# Interface Mutations in a Nanobody Designed Against a Nocardiaceae Thioesterase

The target was a thioesterase family protein from Nocardiaceae.

Target sequence: MTVTTTTSHSATFEASWKSFDGIHGGLLVASMIRAAVDATGASPAAVSAHLDRPVPPGVAALTVDDVHGGRTVSCRVALADSATALVRLARDVGHTVRTTSSVEPASDDPSTLPRLEIPIDFVPFSQHLDIRPINAARPFAGGDSPEFDVWIRLLDNLDFTTTERSAVLLDALPPGLFATLTMPVAIPTVEFSAHFAPTTPSDSPWHRLRHRTVWATDTLCVDETELFTATGELAAQARQLRRILN

Starting nanobody, numbered sequentially along the chain: EVQLVESGGGLVQPGGSLRLSCAASGVTFRNYTMGWFRQAPGKGREFVATHTVIDGDGRTNYADSVKGRFTISRDNAGNSVYLQMNSLRAEDTAVYYCLFADLDLAWYFFAGFYWGQGTQVTVSS

Structure prediction before any mutation:
Amino acid sequence: MTVTTTTSHSATFEASWKSFDGIHGGLLVASMIRAAVDATGASPAAVSAHLDRPVPPGVAALTVDDVHGGRTVSCRVALADSATALVRLARDVGHTVRTTSSVEPASDDPSTLPRLEIPIDFVPFSQHLDIRPINAARPFAGGDSPEFDVWIRLLDNLDFTTTERSAVLLDALPPGLFATLTMPVAIPTVEFSAHFAPTTPSDSPWHRLRHRTVWATDTLCVDETELFTATGELAAQARQLRRILN
Amino acid sequence: EVQLVESGGGLVQPGGSLRLSCAASGVTFRNYTMGWFRQAPGKGREFVATHTVIDGDGRTNYADSVKGRFTISRDNAGNSVYLQMNSLRAEDTAVYYCLFADLDLAWYFFAGFYWGQGTQVTVSS
Repeated sequence: MTVTTTTSHSATFEASWKSFDGIHGGLLVASMIRAAVDATGASPAAVSAHLDRPVPPGVAALTVDDVHGGRTVSCRVALADSATALVRLARDVGHTVRTTSSVEPASDDPSTLPRLEIPIDFVPFSQHLDIRPINAARPFAGGDSPEFDVWIRLLDNLDFTTTERSAVLLDALPPGLFATLTMPVAIPTVEFSAHFAPTTPSDSPWHRLRHRTVWATDTLCVDETELFTATGELAAQARQLRRILN
Repeated sequence: EVQLVESGGGLVQPGGSLRLSCAASGVTFRNYTMGWFRQAPGKGREFVATHTVIDGDGRTNYADSVKGRFTISRDNAGNSVYLQMNSLRAEDTAVYYCLFADLDLAWYFFAGFYWGQGTQVTVSS
């Protein structure tokens, strides 16, 4: 017989982390991962989150329940009435023996590329990021490819774990589809999933982020995201289902 | 402070021509789009023509409904974009809006998008 325990947690979301409607989705996912780690003591391997409504700045409650499993642990996390996630964690992640996903070493030091100067009045959470485009794609340029390729880092000395940082970075870019459009369209995320790989420790705060829209209809699209360390190791992957409003 | 000043609208007969101008100030001409959108009564704002520059490489795009009749151009020495409209039709009747978009700012929704006040074009017998 197994006793299922529900644990209570909280997160405080500063207004500086606002996106357009509420707190940045990647930070919400990071907070749910933290609650799962606090409840289980294991290392996050995967998350599948449904983002049902915006979360305002301030204190939000989290609950972790349905904790089960052995060497891999599963749990459910609820964030207020606004988001839910299933988190799969490992008690021993092991070491890498094979990868088929990598990126060629960056051609240039990210410090030599111009930083995007995004106005914080529109998108406050951008103040926490340093984003430097690698490819020529720009939102609303009417280009041919729905793909952004950037160097990115978190600017704040925040107490994020590696997987929490990865979750924030995986949701940092707008829809890949924006590169092919000529006018803004609201395309909010409704579902976010991610997988986290073990990586070699690094002193560099820089990551390479490749982010593309894989398919789109007139109402839905799916983005894929790959996050690489500064040395080109795959750190994490994500997929996002988005609604196209209009 | 960004300012877009449009001119050149008016009344013209079918088959006639007009040239619209838009002068931009307070903007950075690095990675950007300048162009024209239009809005007919009771309809949404519609893409007409754009001139986009990324890393010094320019390209133009036209809506299918105006291709071959309209030409967008830019003043080499100034901050102006022009729309030469030839072979005008009744369906070209609309308010024409100049757009400037700073594509380094436009990563999150409407950041860096600036619109003029519009100039009326009426094509009527």

All structures and mutational effects were computed, not measured experimentally.

## 1. Asp104 to Ile

Mutating Asp104 to Ile in CDR3 of the starting nanobody, the first template, produced a large predicted loss. The aspartate had formed a salt bridge with target Arg138, which isoleucine cannot do. The variant could not be placed reliably on the target, suggesting that this charge pair helped anchor the loop.

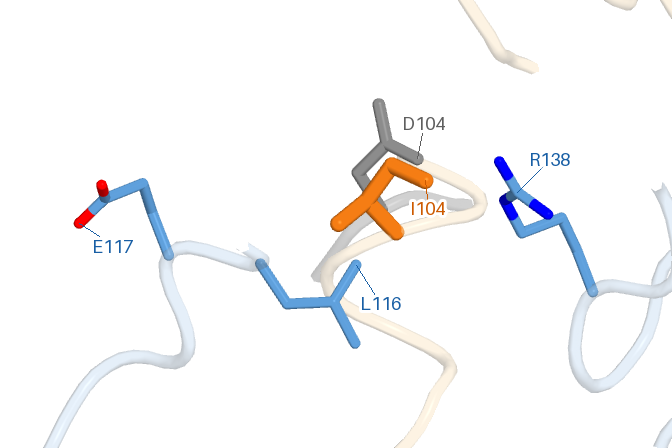
Asp104 to Ile, overlaid on the template's placement near target Leu116, Glu117 and Arg138, with the old side chain gray, the new one orange and target residues blue. Throughout, dashed lines are the polar contacts of just the one model drawn; the description keeps to bonds found in a majority of the models.

## 2. Leu105 to Tyr

The CDR3 mutation Leu105 to Tyr was predicted to be neutral. Tyrosine preserved the leucine's contact with target Pro119 and also reached Glu117. The site apparently had room for a ring without rewarding it, and leucine was retained.

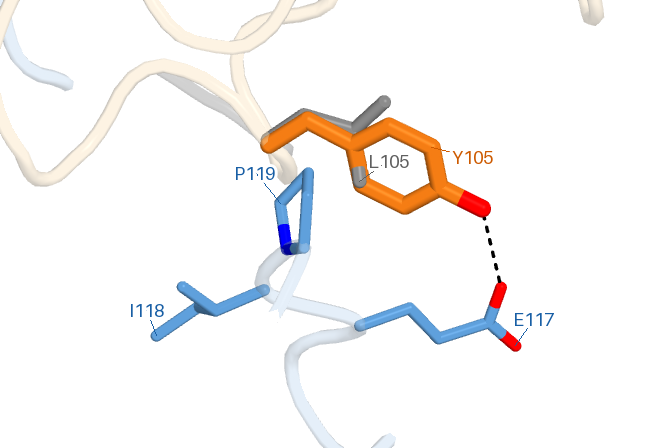
Leu105 to Tyr, beside target Glu117, Ile118 and Pro119.

## 3. Asp55 to Asn

Asp55 to Asn, in CDR2, was favored by the calculation and entered the template. Neither residue touched the target consistently, so contacts did not explain the gain. Removing the negative charge may have acted indirectly.

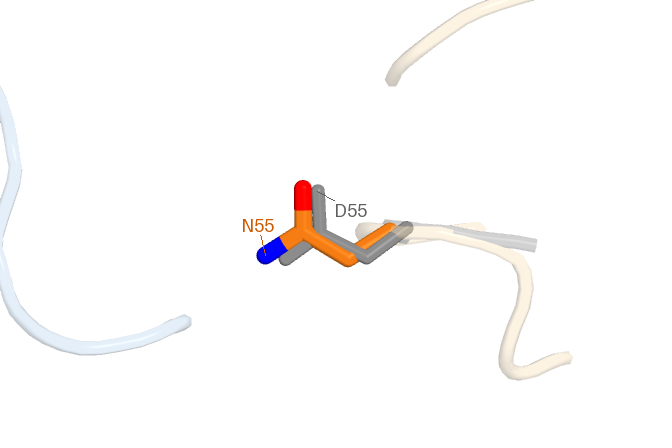
Asp55 to Asn, with no target residue near enough to be shown.

## 4. Phe113 to Trp

Replacing Phe113 with Trp in CDR3 brought no predicted change. Both rings lay against target Phe140, Met183 and Pro184, although the variant lost the contact between framework Trp115 and target Met183. Phenylalanine seemed sufficient for this nonpolar patch and was kept.

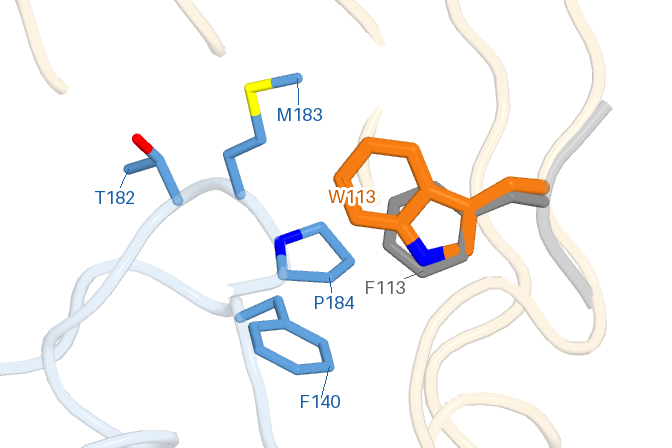
Phe113 to Trp, with target Phe140, Thr182, Met183 and Pro184.

## 5. Arg59 to Ile

With Arg59 mutated to Ile in CDR2, the nanobody was predicted to bind more weakly. Arginine had grazed target Gly142, Gly143 and Asp144, whereas isoleucine made no lasting contact. A long, positive side chain probably suited this acidic stretch of backbone better than a short hydrophobic one, and arginine stayed.

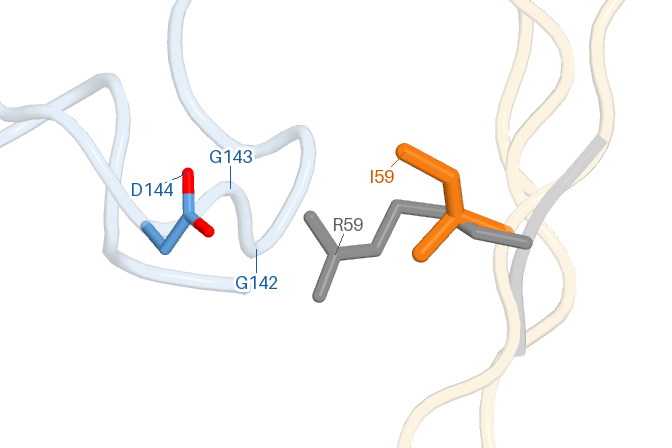
Arg59 to Ile, near target Gly142, Gly143 and Asp144.

## 6. Ile54 to Leu

Ile54 to Leu, also in CDR2, was neither favored nor disfavored by the calculation. Isoleucine had rested against target Ala136 and Arg138, and leucine kept only the latter. Binder Leu103 gained contact with target Phe140, but binder Arg30 approached the similarly charged target Arg138. These shifts may have cancelled out, and the template was unchanged.

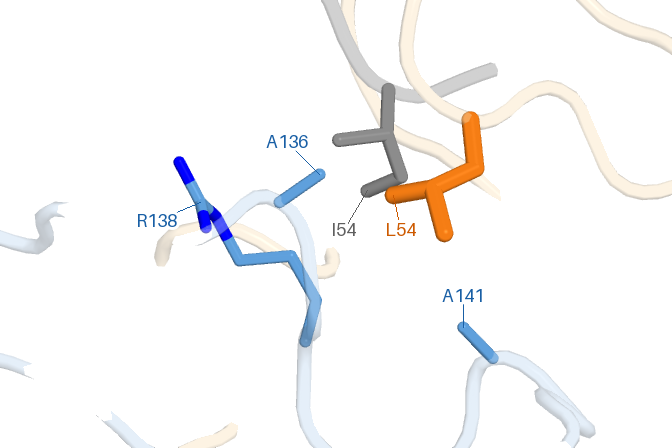
Ile54 to Leu, beside target Ala136, Arg138 and Ala141.

## 7. Tyr108 to Leu

A predicted loss followed the CDR3 mutation Tyr108 to Leu, which was not kept. Tyrosine had contacted target Ile118, Val123, Phe125 and Pro174 and formed a hydrogen bond to the Ala172 backbone. Leucine retained Ile118 and Val123 and added Pro119, but lost the rest. It presumably lacked the reach and hydroxyl group this site needed, and a new hydrogen bond from binder Arg59 to the target Ala141 backbone did not compensate.

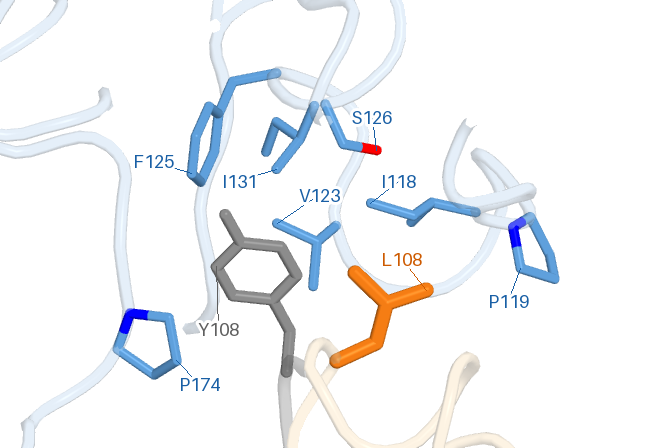
Tyr108 to Leu, among target residues including Ile118, Val123, Phe125 and Pro174.

## 8. Ala106 to Lys

Ala106 to Lys, in CDR3, was predicted to be strongly deleterious and was discarded. Alanine had sat against target Phe140, and with lysine no dependable binding arrangement emerged. A long, charged side chain was probably hard to accommodate against this aromatic surface.

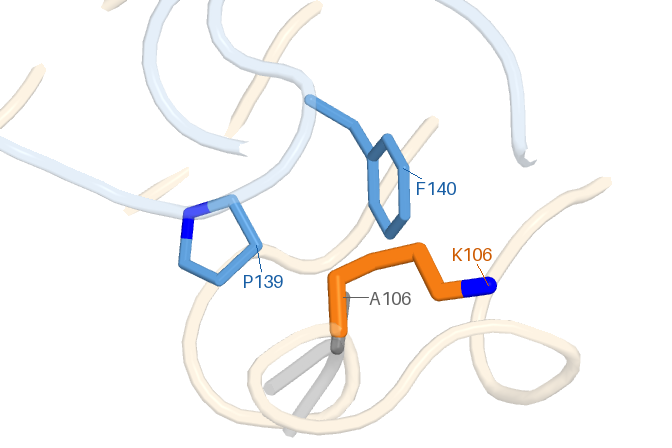
Ala106 to Lys, next to target Pro139 and Phe140.

## 9. Leu103 to Phe

The calculation strongly disfavored Leu103 to Phe in CDR3. Leucine had fitted against target Arg138 and Ala141, whereas the variant's position on the target was uncertain. The wider, rigid ring may have crowded the neighboring Asp104 salt bridge, and leucine remained.

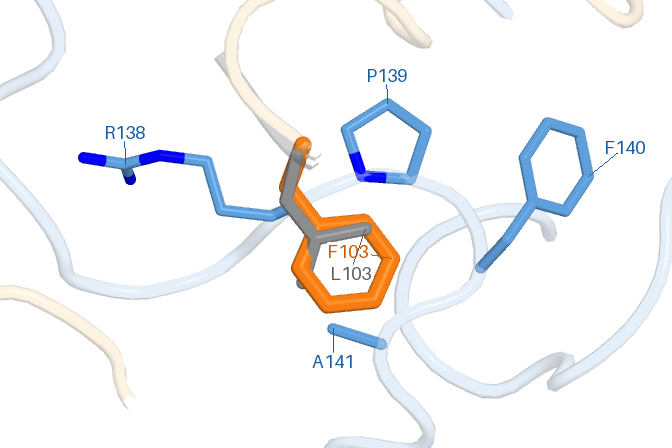
Leu103 to Phe, alongside target Arg138, Pro139, Phe140 and Ala141.

## 10. Phe109 to Gly

Mutating Phe109 to Gly in CDR3 gave a predicted gain, and this variant became the template. The ring had contacted target Phe20, Pro184, Val185 and Ala186, while glycine only brushed Phe122, Phe140 and Pro184. However, binder Leu103 now reached target Phe140, and binder Tyr108 reached Leu173. Less bulk or a more flexible backbone may have let the loop settle better, outweighing the lost packing.

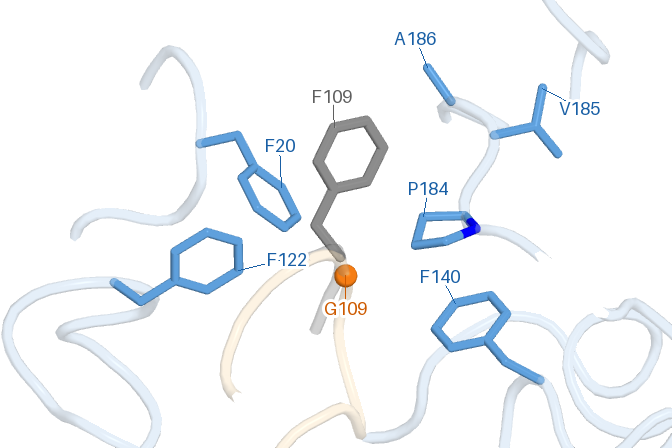
Phe109 to Gly, with target Phe20, Phe122, Phe140, Pro184, Val185 and Ala186.

## 11. Tyr108 to Ser

The variant carrying Tyr108 to Ser was predicted to bind much more weakly and was set aside. In this template, tyrosine contacted target Phe20, Ile118, Val123, Phe125, Leu173 and Pro174, and still bonded to the Ala172 backbone. Serine merely skimmed Ile118, Phe122 and Val123. Together with the leucine result, this suggested that a hydroxyl was of little use without a large ring to fill the site and position it.

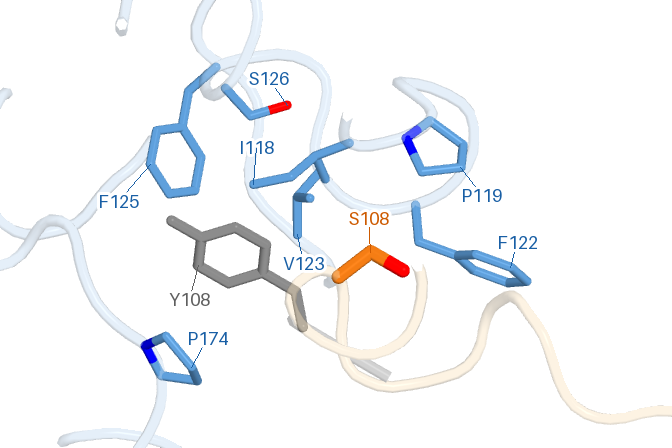
Tyr108 to Ser, among target residues including Ile118, Phe122, Val123 and Phe125.

## 12. Leu99 to Arg

Leu99 to Arg, at the base of CDR3, was predicted to be beneficial and was carried forward. Leucine had made only marginal contact with target Met183, whereas the longer arginine formed a hydrogen bond to the Thr182 backbone. Binder Phe110 also gained target Phe20 and Val123, although binder Leu103 and Ala106 lost Phe140, and binder Thr52 lost Ala141. The new bond was a plausible source of the gain.

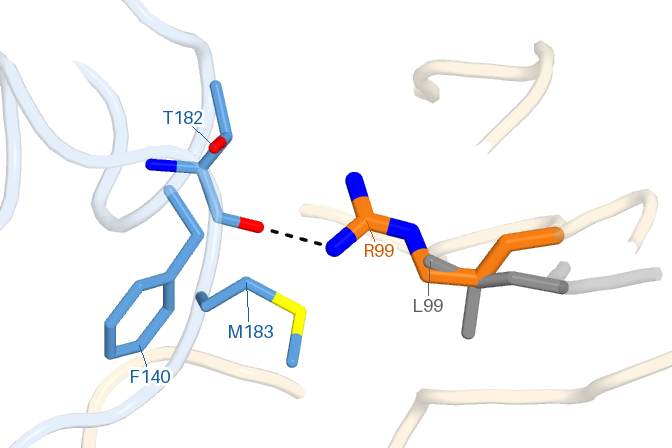
Leu99 to Arg, near target Phe140, Thr182 and Met183.

## 13. Phe110 to Leu

Exchanging Phe110 for Leu in CDR3 proved neutral in the calculation. Leucine held target Phe20 and Phe122 but lost Val123, while binder Ala111 gained Phe122. Hydrophobic character appeared to matter more here than aromaticity, though the template kept phenylalanine.

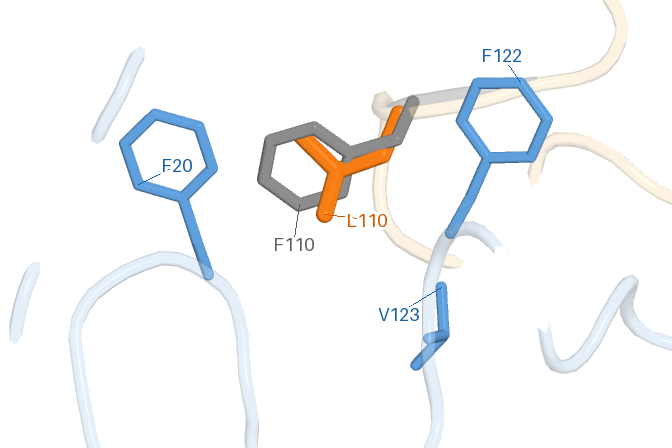
Phe110 to Leu, against target Phe20, Phe122 and Val123.

## 14. Leu103 to Phe

Leu103 to Phe, now made in the template containing Gly109 and Arg99, again caused a large predicted loss and was rejected. The ring kept target Arg138 but traded Ala141 for Pro139, and the salt bridge from binder Asp104 to Arg138 disappeared. New hydrogen bonds from binder Thr50 and Arg99 to the target backbone at Ala141 and Phe140, respectively, did not offset this. The lost bridge supported the inference that a ring here disturbed an anchoring interaction.

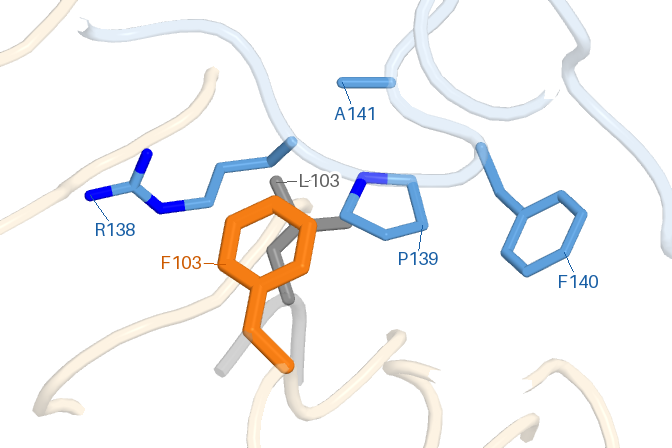
Leu103 to Phe, shown with target Arg138, Pro139, Phe140 and Ala141.

## 15. The Resulting Design and the Target's Preferences

The best design combined Asp55 to Asn, Phe109 to Gly and Leu99 to Arg. It had a confidently modelled interface and showed a large predicted gain over the starting nanobody.

Final sequence: EVQLVESGGGLVQPGGSLRLSCAASGVTFRNYTMGWFRQAPGKGREFVATHTVINGDGRTNYADSVKGRFTISRDNAGNSVYLQMNSLRAEDTAVYYCRFADLDLAWYGFAGFYWGQGTQVTVSS

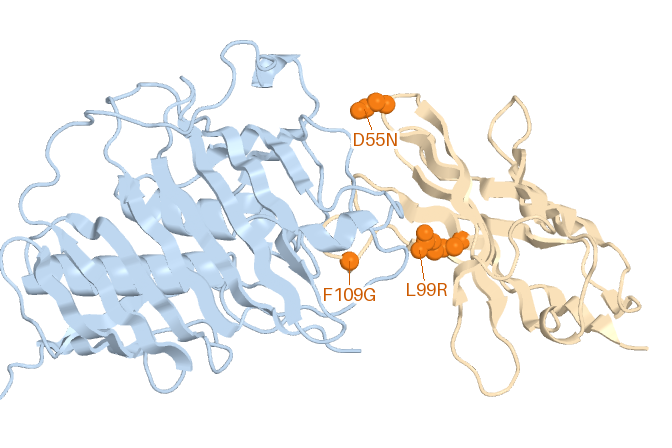
The final complex, with the target pale blue, the binder pale orange and side chains differing from the start as orange spheres.

The predictions favored an interface carried by CDR3, with Asp104 paired to target Arg138 and Tyr108 filling the hydrophobic site around target Ile118, Val123, Phe125 and Pro174 while bonding to the Ala172 backbone. Binder Trp107 lay among target Leu116, Pro133, Pro139 and Phe148, and framework Phe37 and Trp115 covered target Met183, but their importance was inferred from contacts alone.

Around this core, the calculation preferred leucine at binder position 103, alanine at 106, glycine at 109, asparagine at 55, and arginines at 99 and 59, facing target Thr182 and Asp144, respectively. Positions 54, 105, 110 and 113 tolerated the alternative hydrophobic or aromatic residues tried. The predictions argued against removing the charge at 104 or 59, shrinking Tyr108, placing a ring at 103, or introducing a long, charged side chain at 106.